The target, a type III secretion system chaperone from Hyphomicrobiales: MSIDPTLATLIAELGGRMGLPSLSLDGDLSCALRFDRRSVVNIQYRPDRDMLWFFADLGVPAAGPAAYEDLLRGNFFWRSTLGATLSLSGDQPPHAIIALPVAWRGLDGARLATQLESFVNTAEDWAEVIADPGDGRSTASESLATGNEPMTFIRI

The starting design, a 92-residue minibinder: NSPGGKRLLTVKVDVKDEEVRRLARRLVERLKRRFPDVEIEMDDSRNPIELRILIDNAELMRAVFEGADELAEKTAVEVVDENGEKEYFIRR

Structure prediction before any mutation:
């Protein structure tokens, strides 16, 4: 499937800024970015809305209600997510998902890279929160997400 | 993605210089030493070079990802699975 050349150029500009000269979206209009062996963030083009989605699987929330309460409070006016939305997947057990729709038209590579960096940092913070709710002090997401697990791809 | 099933994994390594090529060969040698039955092919006839590995267990998968992450300190590294899904390795 071919995408708008303007979008392809924007993705290539983002890649250039990250040292990834071949960065491109695949046949499913997506790609996965693994940061520092820790976090996997996905970029997905949505033709139905002409938007990019940034999203990440934050893992299975810690048992009990506290993690879920933190997710709901996190969505309050998006200030704790910098515009992203926290949700649960339909899996059993459910995974916490953070997602950000990005209006890419009119952005250049520098601005897209800034949004991606902010999203990655926010996703890493929230993975810690849901693994050890109440104070957000856990790095469990780093250990569970990258170190000992096979490659993980999120499917929409 | 069952650990018992064989999956083709392709590690693409951008060759900036000969140091990177040597590191990729060293990774192949280390994988063959640690996993004597591994089916691994290195295609260095073009850039990016490709390491094509048949993955049949989680320990091998982990070792490949560790190697890809080490190479990512020096150059652009991308991993592509048999379905064409891509994961780009980034060191901040």
């Amino acid at each position: 499937m071919s995408i708008d050349p303007t979008l392809a150029t924007l993705i290539a500009e983002l890649g250039g800024r990250m040292g990834l000269p071949s960065l491109s979206l695949d046949g499913d209009l997506s790609c996965a970015l693994r940061f520092d062996r820790r976090s996997v963030v996905n970029i997905q083009y949505r033709p139905d809305r002409d938007m990019l989605w940034f999203f990440a699987d934050l893992g299975v929330p810690a048992a009990g209600p506290a993690a879920y309460e933190d997710l709901l409070r996190g969505n309050f006016f998006w200030r704790s997510t910098l515009g992203a939305t926290l949700s649960l997947s339909g899996d059993q057990p459910p995974h916490a998902i953070i997602a950000l729709p990005v209006a890419w038209r009119g952005l250049d590579g520098a601005r897209l890279a800034t949004q991606l960096e902010s999203f990655v940092n926010t996703a890493e913070d929230w993975a810690e929160v849901i693994a050890d709710p109440g104070d957000g002090r856990s790095t469990a997401s780093e250990s569970l997400a990258t170190g000992n697990e096979p490659m993980t791809f999120i499917r929409i | 993605n069952s650990p018992g099933g064989k999956r083709l994994l392709t590690v693409k390594v951008d060759v900036k210089d000969e140091e990177v090529r040597r590191l990729a060969r060293r990774l192949v040698e280390r994988l063959k030493r640690r996993f004597p039955d591994v089916e691994i092919e290195m295609d260095d006839s073009r850039n990016p070079i490709e390491l094509r590995i048949l993955i049949d267990n989680a320990e091998l998968m982990r070792a490949v990802f560790e190697g890809a992450d080490e190479l990512a300190e020096k150059t652009a590294v991308e991993v592509v699975d048999e379905n064409g899904e891509k994961e780009y390795f980034i060191r901040r």

The site centred on a target strand running from Cys31 to Phe35. The binder's fifth strand lay alongside it, making backbone hydrogen bonds to target Ala32, Arg34 and Asp36. Target Met18, Leu20, Leu23, Leu33 and Phe35 offered a hydrophobic surface, while target Arg34, Arg37, Pro150 and Met151 met the binder's second helix. All structures and outcomes here were computed, with a structure prediction model's interface score standing in for any assay. Each mutant was compared with the parent sequence, meaning the best design up to that point.

With aspartate in place of Glu70 and asparagine in place of Glu85, the binder ranked higher, and both changes were kept. On the second helix, Glu70 had lacked a stable partner, whereas Asp70 formed a salt bridge with target Arg37. On the fifth strand, Asn85 lost packing against target Phe153 but removed a negative charge near target Asp28. Either electrostatic effect could have helped.

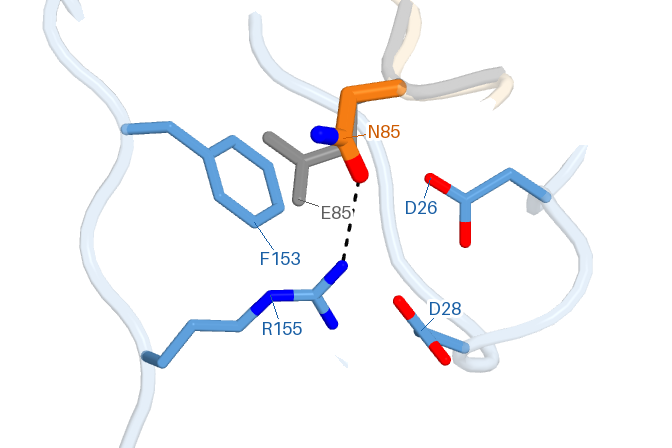
Asparagine (orange) in place of Glu85 (gray), with target Asp26, Asp28, Phe153 and Arg155 in blue. In every panel, a dashed line is a polar contact in that particular model; the description keeps to bonds found in a majority of the models.

Methionine in place of Ile90, on the fifth strand, was inferior by the score. It retained the backbone pairing and the contacts with target Met18, Leu20, Leu33 and Phe35, but binder Arg92 lost its salt bridge to target Asp36. A flexible side chain may have steadied the strand's end less well than β-branched isoleucine.

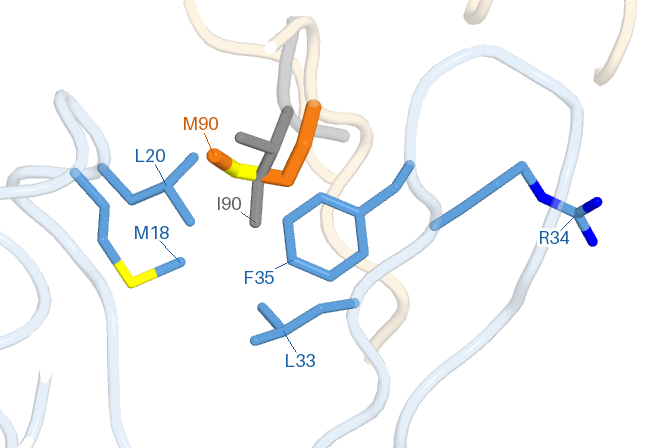
Methionine in place of Ile90, with target Met18, Leu20, Leu33 and Phe35.

A mutant with methionine in place of Val79 and leucine in place of Tyr88 ranked far lower. Val79, on the fourth strand, had made no lasting contact, while Tyr88, on the fifth, had rested against target Leu20, Leu23, Cys31 and Leu33. The model could no longer place the binder reliably. Loss of the ring seemed the likelier cause, although the changes were not separated.

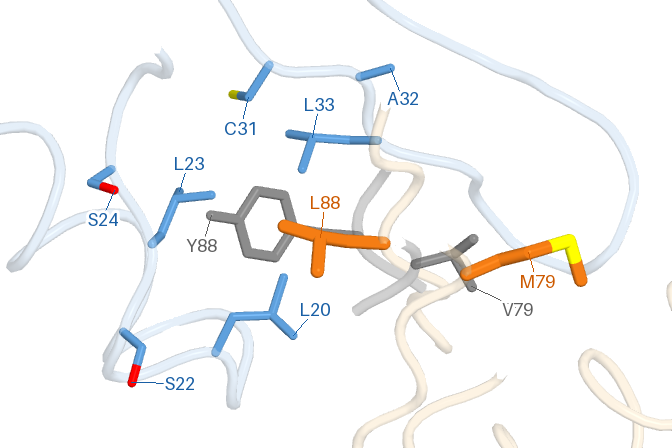
Leucine in place of Tyr88 and methionine in place of Val79, with target Leu20, Leu23 and Leu33.

Aspartate in place of Ile90 ranked far worse and left the binding arrangement uncertain. Isoleucine had covered target Met18, Leu20, Leu33 and Phe35. A carboxylate there would probably have had to shed water with no positive partner to compensate.

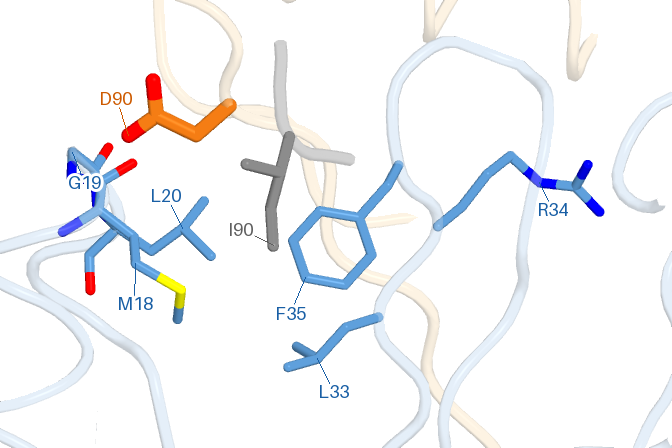
Aspartate in place of Ile90, laid onto the parent's pose beside target Met18, Leu20, Leu33 and Phe35.

Glutamine in place of Tyr88 was far inferior by the score, and no dependable complex emerged. An amide could in principle have replaced tyrosine's hydrogen bond to the backbone of target Ser24, but was presumably a poor match for the neighbouring target leucines.

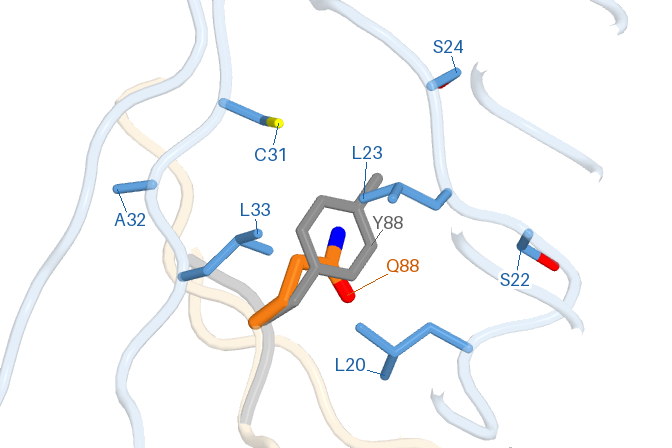
Glutamine in place of Tyr88, with target Leu20, Leu23, Ser24 and Leu33.

With asparagine in place of Tyr88, the design ranked far lower and could not be positioned with confidence. Shorter than glutamine and similarly polar, asparagine likely left bare the hydrophobic target surface that the ring had covered.

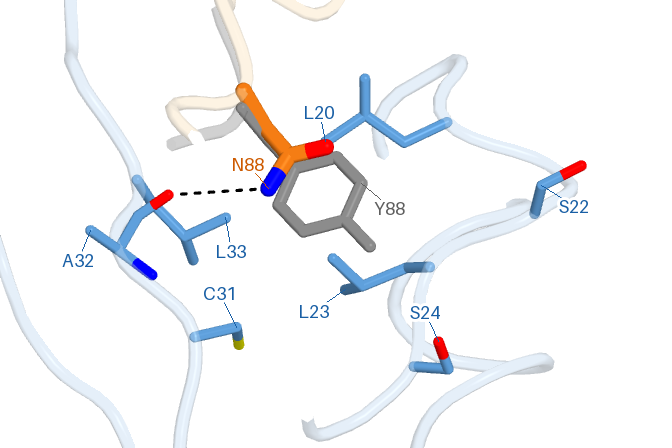
Asparagine in place of Tyr88, with target Leu20, Leu23, Cys31 and Leu33.

Phenylalanine in place of Tyr88, together with valine in place of Ile90, ranked better, and this mutant became the parent sequence. Phe88 gave up the hydrogen bond to target Ser24 but kept the ring's packing and added target Ser22. Val90 held on to target Leu33 and Phe35 while falling short of Met18 and Leu20. The hydroxyl thus appeared dispensable, though neither change could be credited alone.

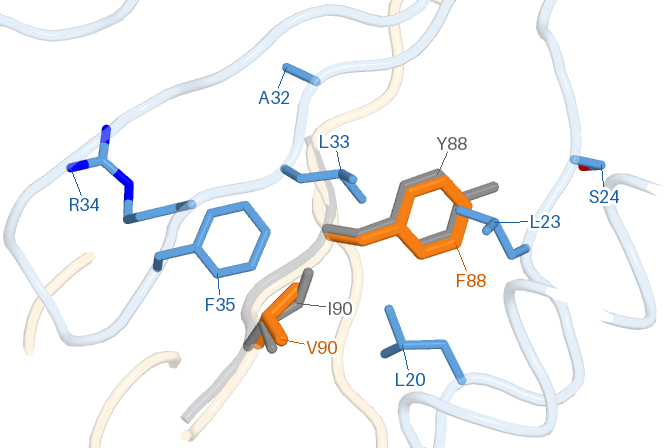
Phenylalanine in place of Tyr88 and valine in place of Ile90, with target Leu20, Leu23, Leu33 and Phe35.

The mutant carrying valine in place of Asp81 and tyrosine in place of Arg92 ranked far worse, with no trustworthy docking. Asp81, on the fourth strand, had had no regular target partner. Arg92, the binder's terminal residue, had lain against target Phe35, formed salt bridges with Asp36 and Glu124, and hydrogen-bonded to Asn121. Losing its charge beside those acidic residues was a plausible cause, but an effect of Val81 on the fold remained possible.

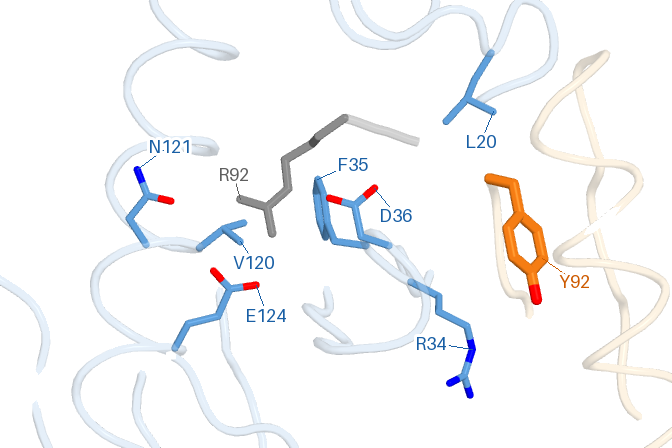
Tyrosine in place of Arg92, laid onto the parent's pose beside target Phe35, Asp36, Asn121 and Glu124.

Tyrosine in place of Lys86 ranked far lower. This fifth-strand lysine had hydrogen-bonded to target Ser24, touched Asp26 and paired its backbone with Ala32. The mutant's placement was too uncertain to interpret, but a rigid, neutral ring may have fitted poorly against that polar, acidic target loop.

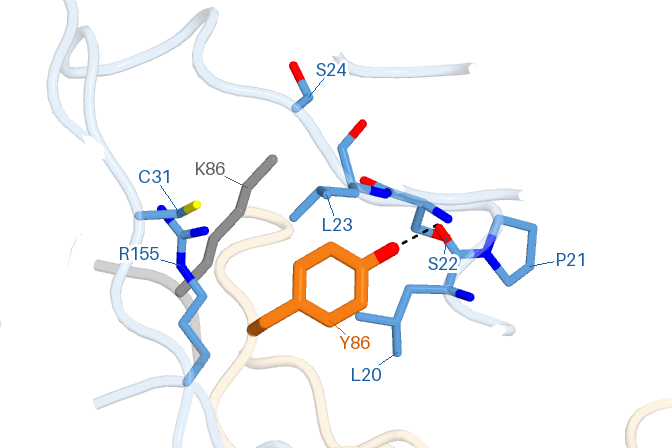
Tyrosine in place of Lys86, with target Ser22, Leu23, Ser24 and Arg155.

Valine in place of Arg91, just beyond the fifth strand, was superior by the score and was carried forward. The arginine had formed a salt bridge with target Asp36 but also sat near the like charge of target Arg37. Valine only grazed Asp36, and new salt bridges joined binder Asp69 to target Arg34 and binder Glu73 to target Arg37. Removing the positive charge may have let the acidic helix engage those arginines.

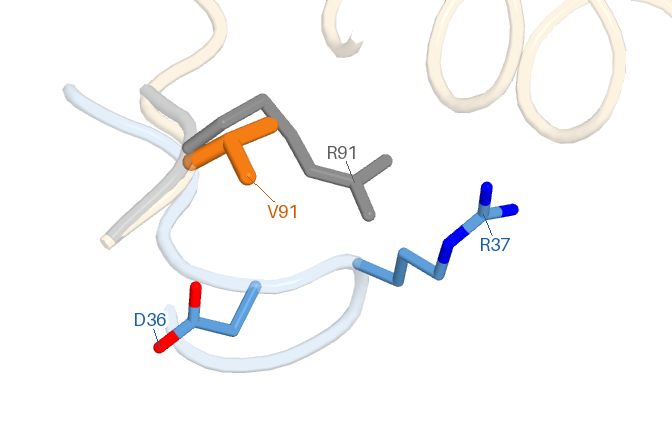
Valine in place of Arg91, with target Asp36 and Arg37.

With methionine in place of Glu87, the mutant ranked higher and became the parent sequence. This fifth-strand position lost its salt bridge to target Arg34, still packed against Ala32 and Arg34, and now reached target Val40, Met151 and Phe153. The broader nonpolar contact apparently outweighed both the missing charge pair and a lost contact between binder Val90 and target Leu33.

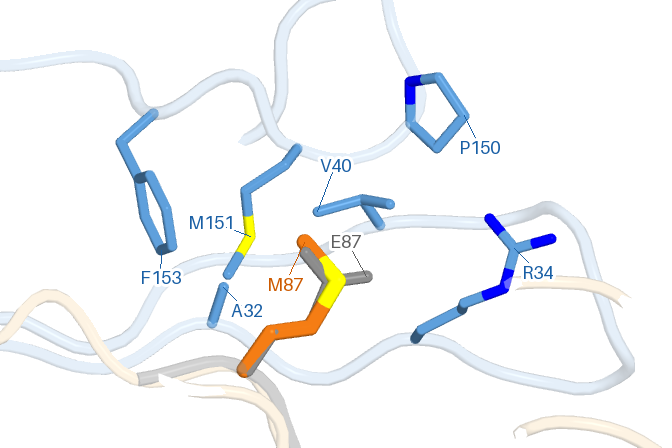
Methionine in place of Glu87, with the old binder laid onto the new pose beside target Arg34, Val40, Met151 and Phe153.

Aspartate in place of Glu73, on the second helix, ranked about level with the parent sequence and was not kept. Both acids formed a salt bridge with target Arg37, suggesting that side-chain length mattered little here.

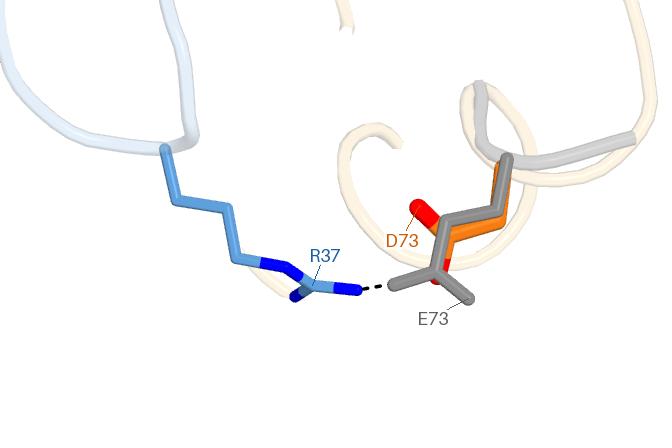
Aspartate in place of Glu73, with target Arg37.

Combining phenylalanine in place of Val77 with arginine in place of Lys86 gave a far inferior design by the score. Position 77, on the fourth strand, only brushed target Leu20 in either form. Arg86 preserved the hydrogen bonds to target Ser24 and Ala32 but no longer packed against Asp26. These modest differences did not explain so large a drop.

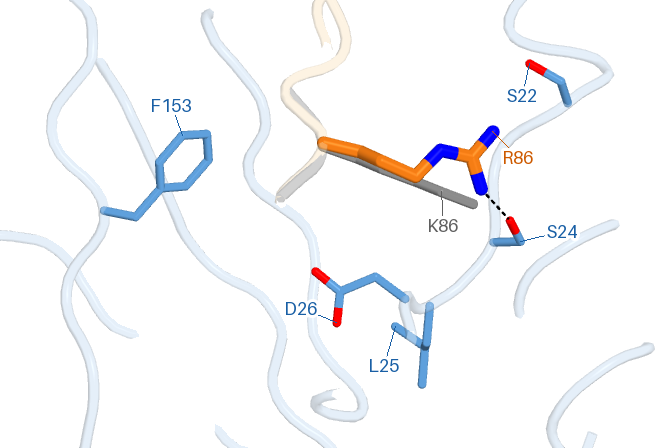
Arginine in place of Lys86, with target Ser22, Ser24, Asp26 and Phe153.

Tryptophan in place of Glu73, paired with glutamate in place of Arg92, ranked far worse. Trp73 lost the salt bridge to target Arg37 and found no stable substitute. Glu92 hardly reached target Asp36 and lost the links to target Phe35, Asn121 and Glu124. Charge reversal beside an acidic patch probably hurt, although both changes removed interactions.

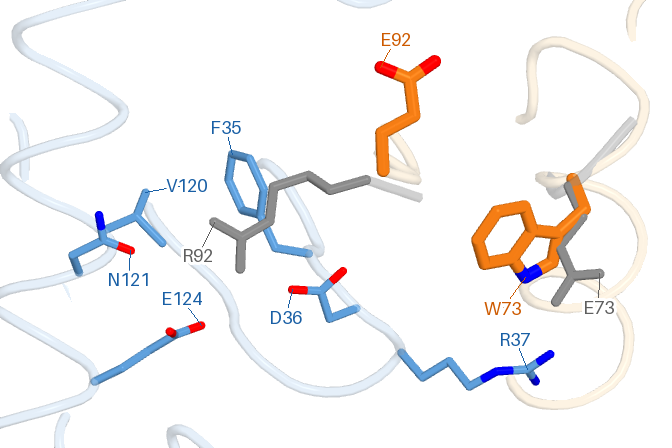
Glutamate in place of Arg92 and tryptophan in place of Glu73, with target Asp36, Arg37, Asn121 and Glu124.

A mutant with tyrosine in place of Asp69 and phenylalanine in place of Val90 ranked far lower. On the helix, Tyr69 exchanged a salt bridge with target Arg34 for packing against Arg34 and Phe35, while Phe90 newly reached target Met18. Binder Met61 and Phe65 lost contact with target Pro150, as did binder Met87 with target Val40. The added bulk may have shifted the binder away from those residues.

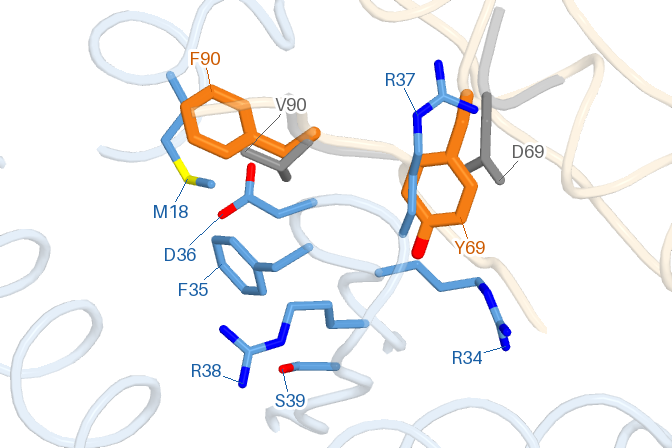
Phenylalanine in place of Val90 and tyrosine in place of Asp69, with target Met18, Arg34, Phe35 and Arg37.

With isoleucine in place of Phe65 and histidine in place of Val90, the design ranked far worse, and the model settled on no reliable complex. Phe65 had connected the second helix to target Arg34, Pro150 and Met151, and Val90 had touched target Phe35. Reduced helix packing, a polar ring on a hydrophobic surface, or both could have been responsible.

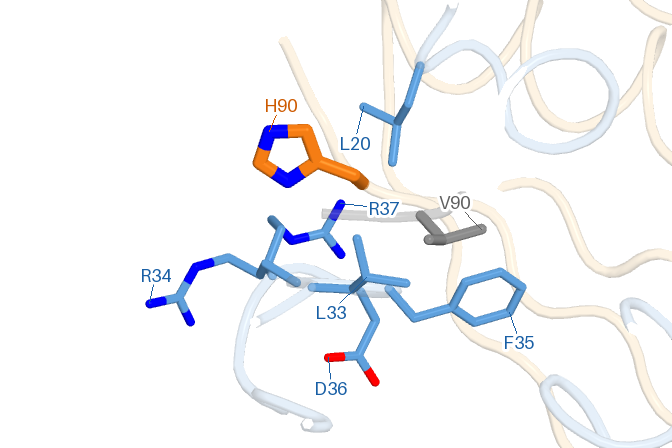
Histidine in place of Val90, with target Leu20, Leu33 and Phe35.

Aspartate in place of Phe89 was far inferior by the score and left the binder's position unresolved. The ring had rested against target Arg34. Although an acid might seem a natural partner for arginine, aspartate offers little packing surface and is poorly suited to β-strands, so it may have unsettled the fifth strand.

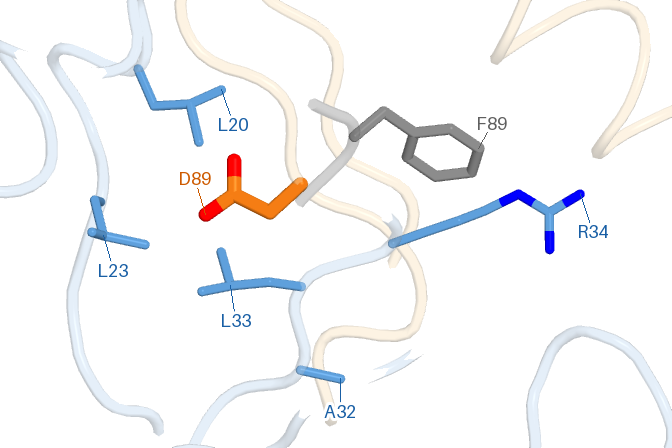
Aspartate in place of Phe89, laid onto the parent's pose beside target Ala32, Leu33 and Arg34.

Valine in place of Phe88 ranked lower. It maintained the backbone pairing and still met target Leu20, Leu23, Cys31 and Leu33, but lost Ser22, and binder Lys86 came away from target Asp26. The smaller hydrophobic side chain probably filled the space less completely than the ring.

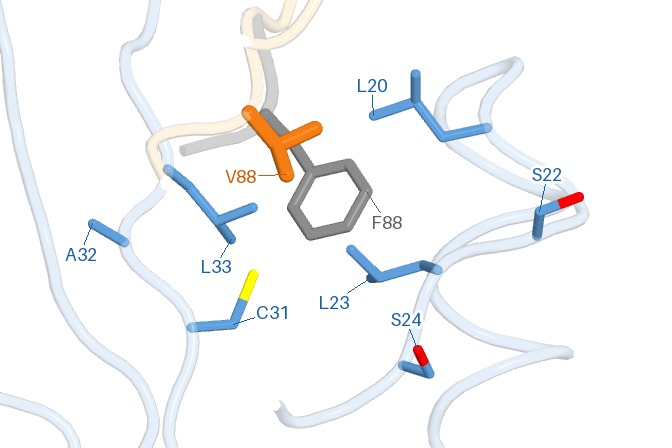
Valine in place of Phe88, with target Leu20, Ser22, Leu23, Cys31 and Leu33.

The best design overall was the mutant that introduced Met87, which also carried Asp70, Asn85, Phe88, Val90 and Val91. It ranked far higher than the start, and its interface was predicted with confidence.

Its sequence: NSPGGKRLLTVKVDVKDEEVRRLARRLVERLKRRFPDVEIEMDDSRNPIELRILIDNAELMRAVFEGADDLAEKTAVEVVDENGNKMFFVVR

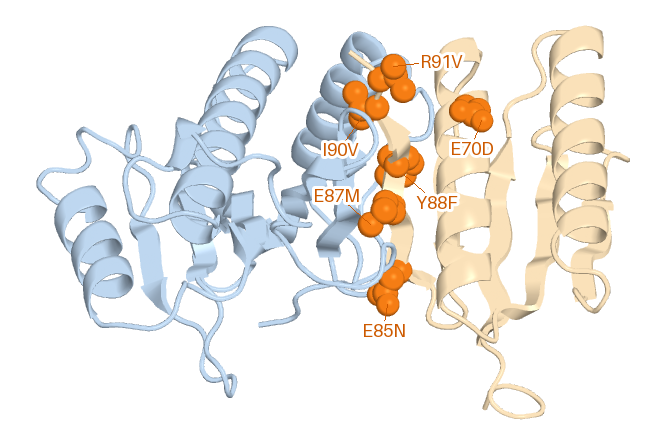
The whole final complex, with the target pale blue, the binder pale orange and the side chains that differ from the start as orange spheres.

The predictions favored a binder strand paired with the backbone of target Ala32, Arg34 and Asp36, with hydrophobic side chains along its middle. On the binder, that meant methionine at 87 reaching target Val40, Met151 and Phe153, an aromatic ring at 88 over the target leucines, phenylalanine at 89 against target Arg34, and a β-branched valine or isoleucine at 90. Binder Met61 and Phe65 added packing on target Pro150 and Met151.

Around that core, the favored designs matched the target's local charge. They had lysine at binder position 86 beside target Ser24 and Asp26, arginine at 92 for target Asp36 and Glu124, acids at 69, 70 and 73 facing target Arg34 and Arg37, and neutral residues at 85 and 91. The predictions argued against amides or a small side chain at 88, aspartate at 89 or 90, methionine at 90 and tyrosine at 86. Replacing binder Arg92 or putting a ring at 90 also looked unfavorable, though that evidence came only from paired changes.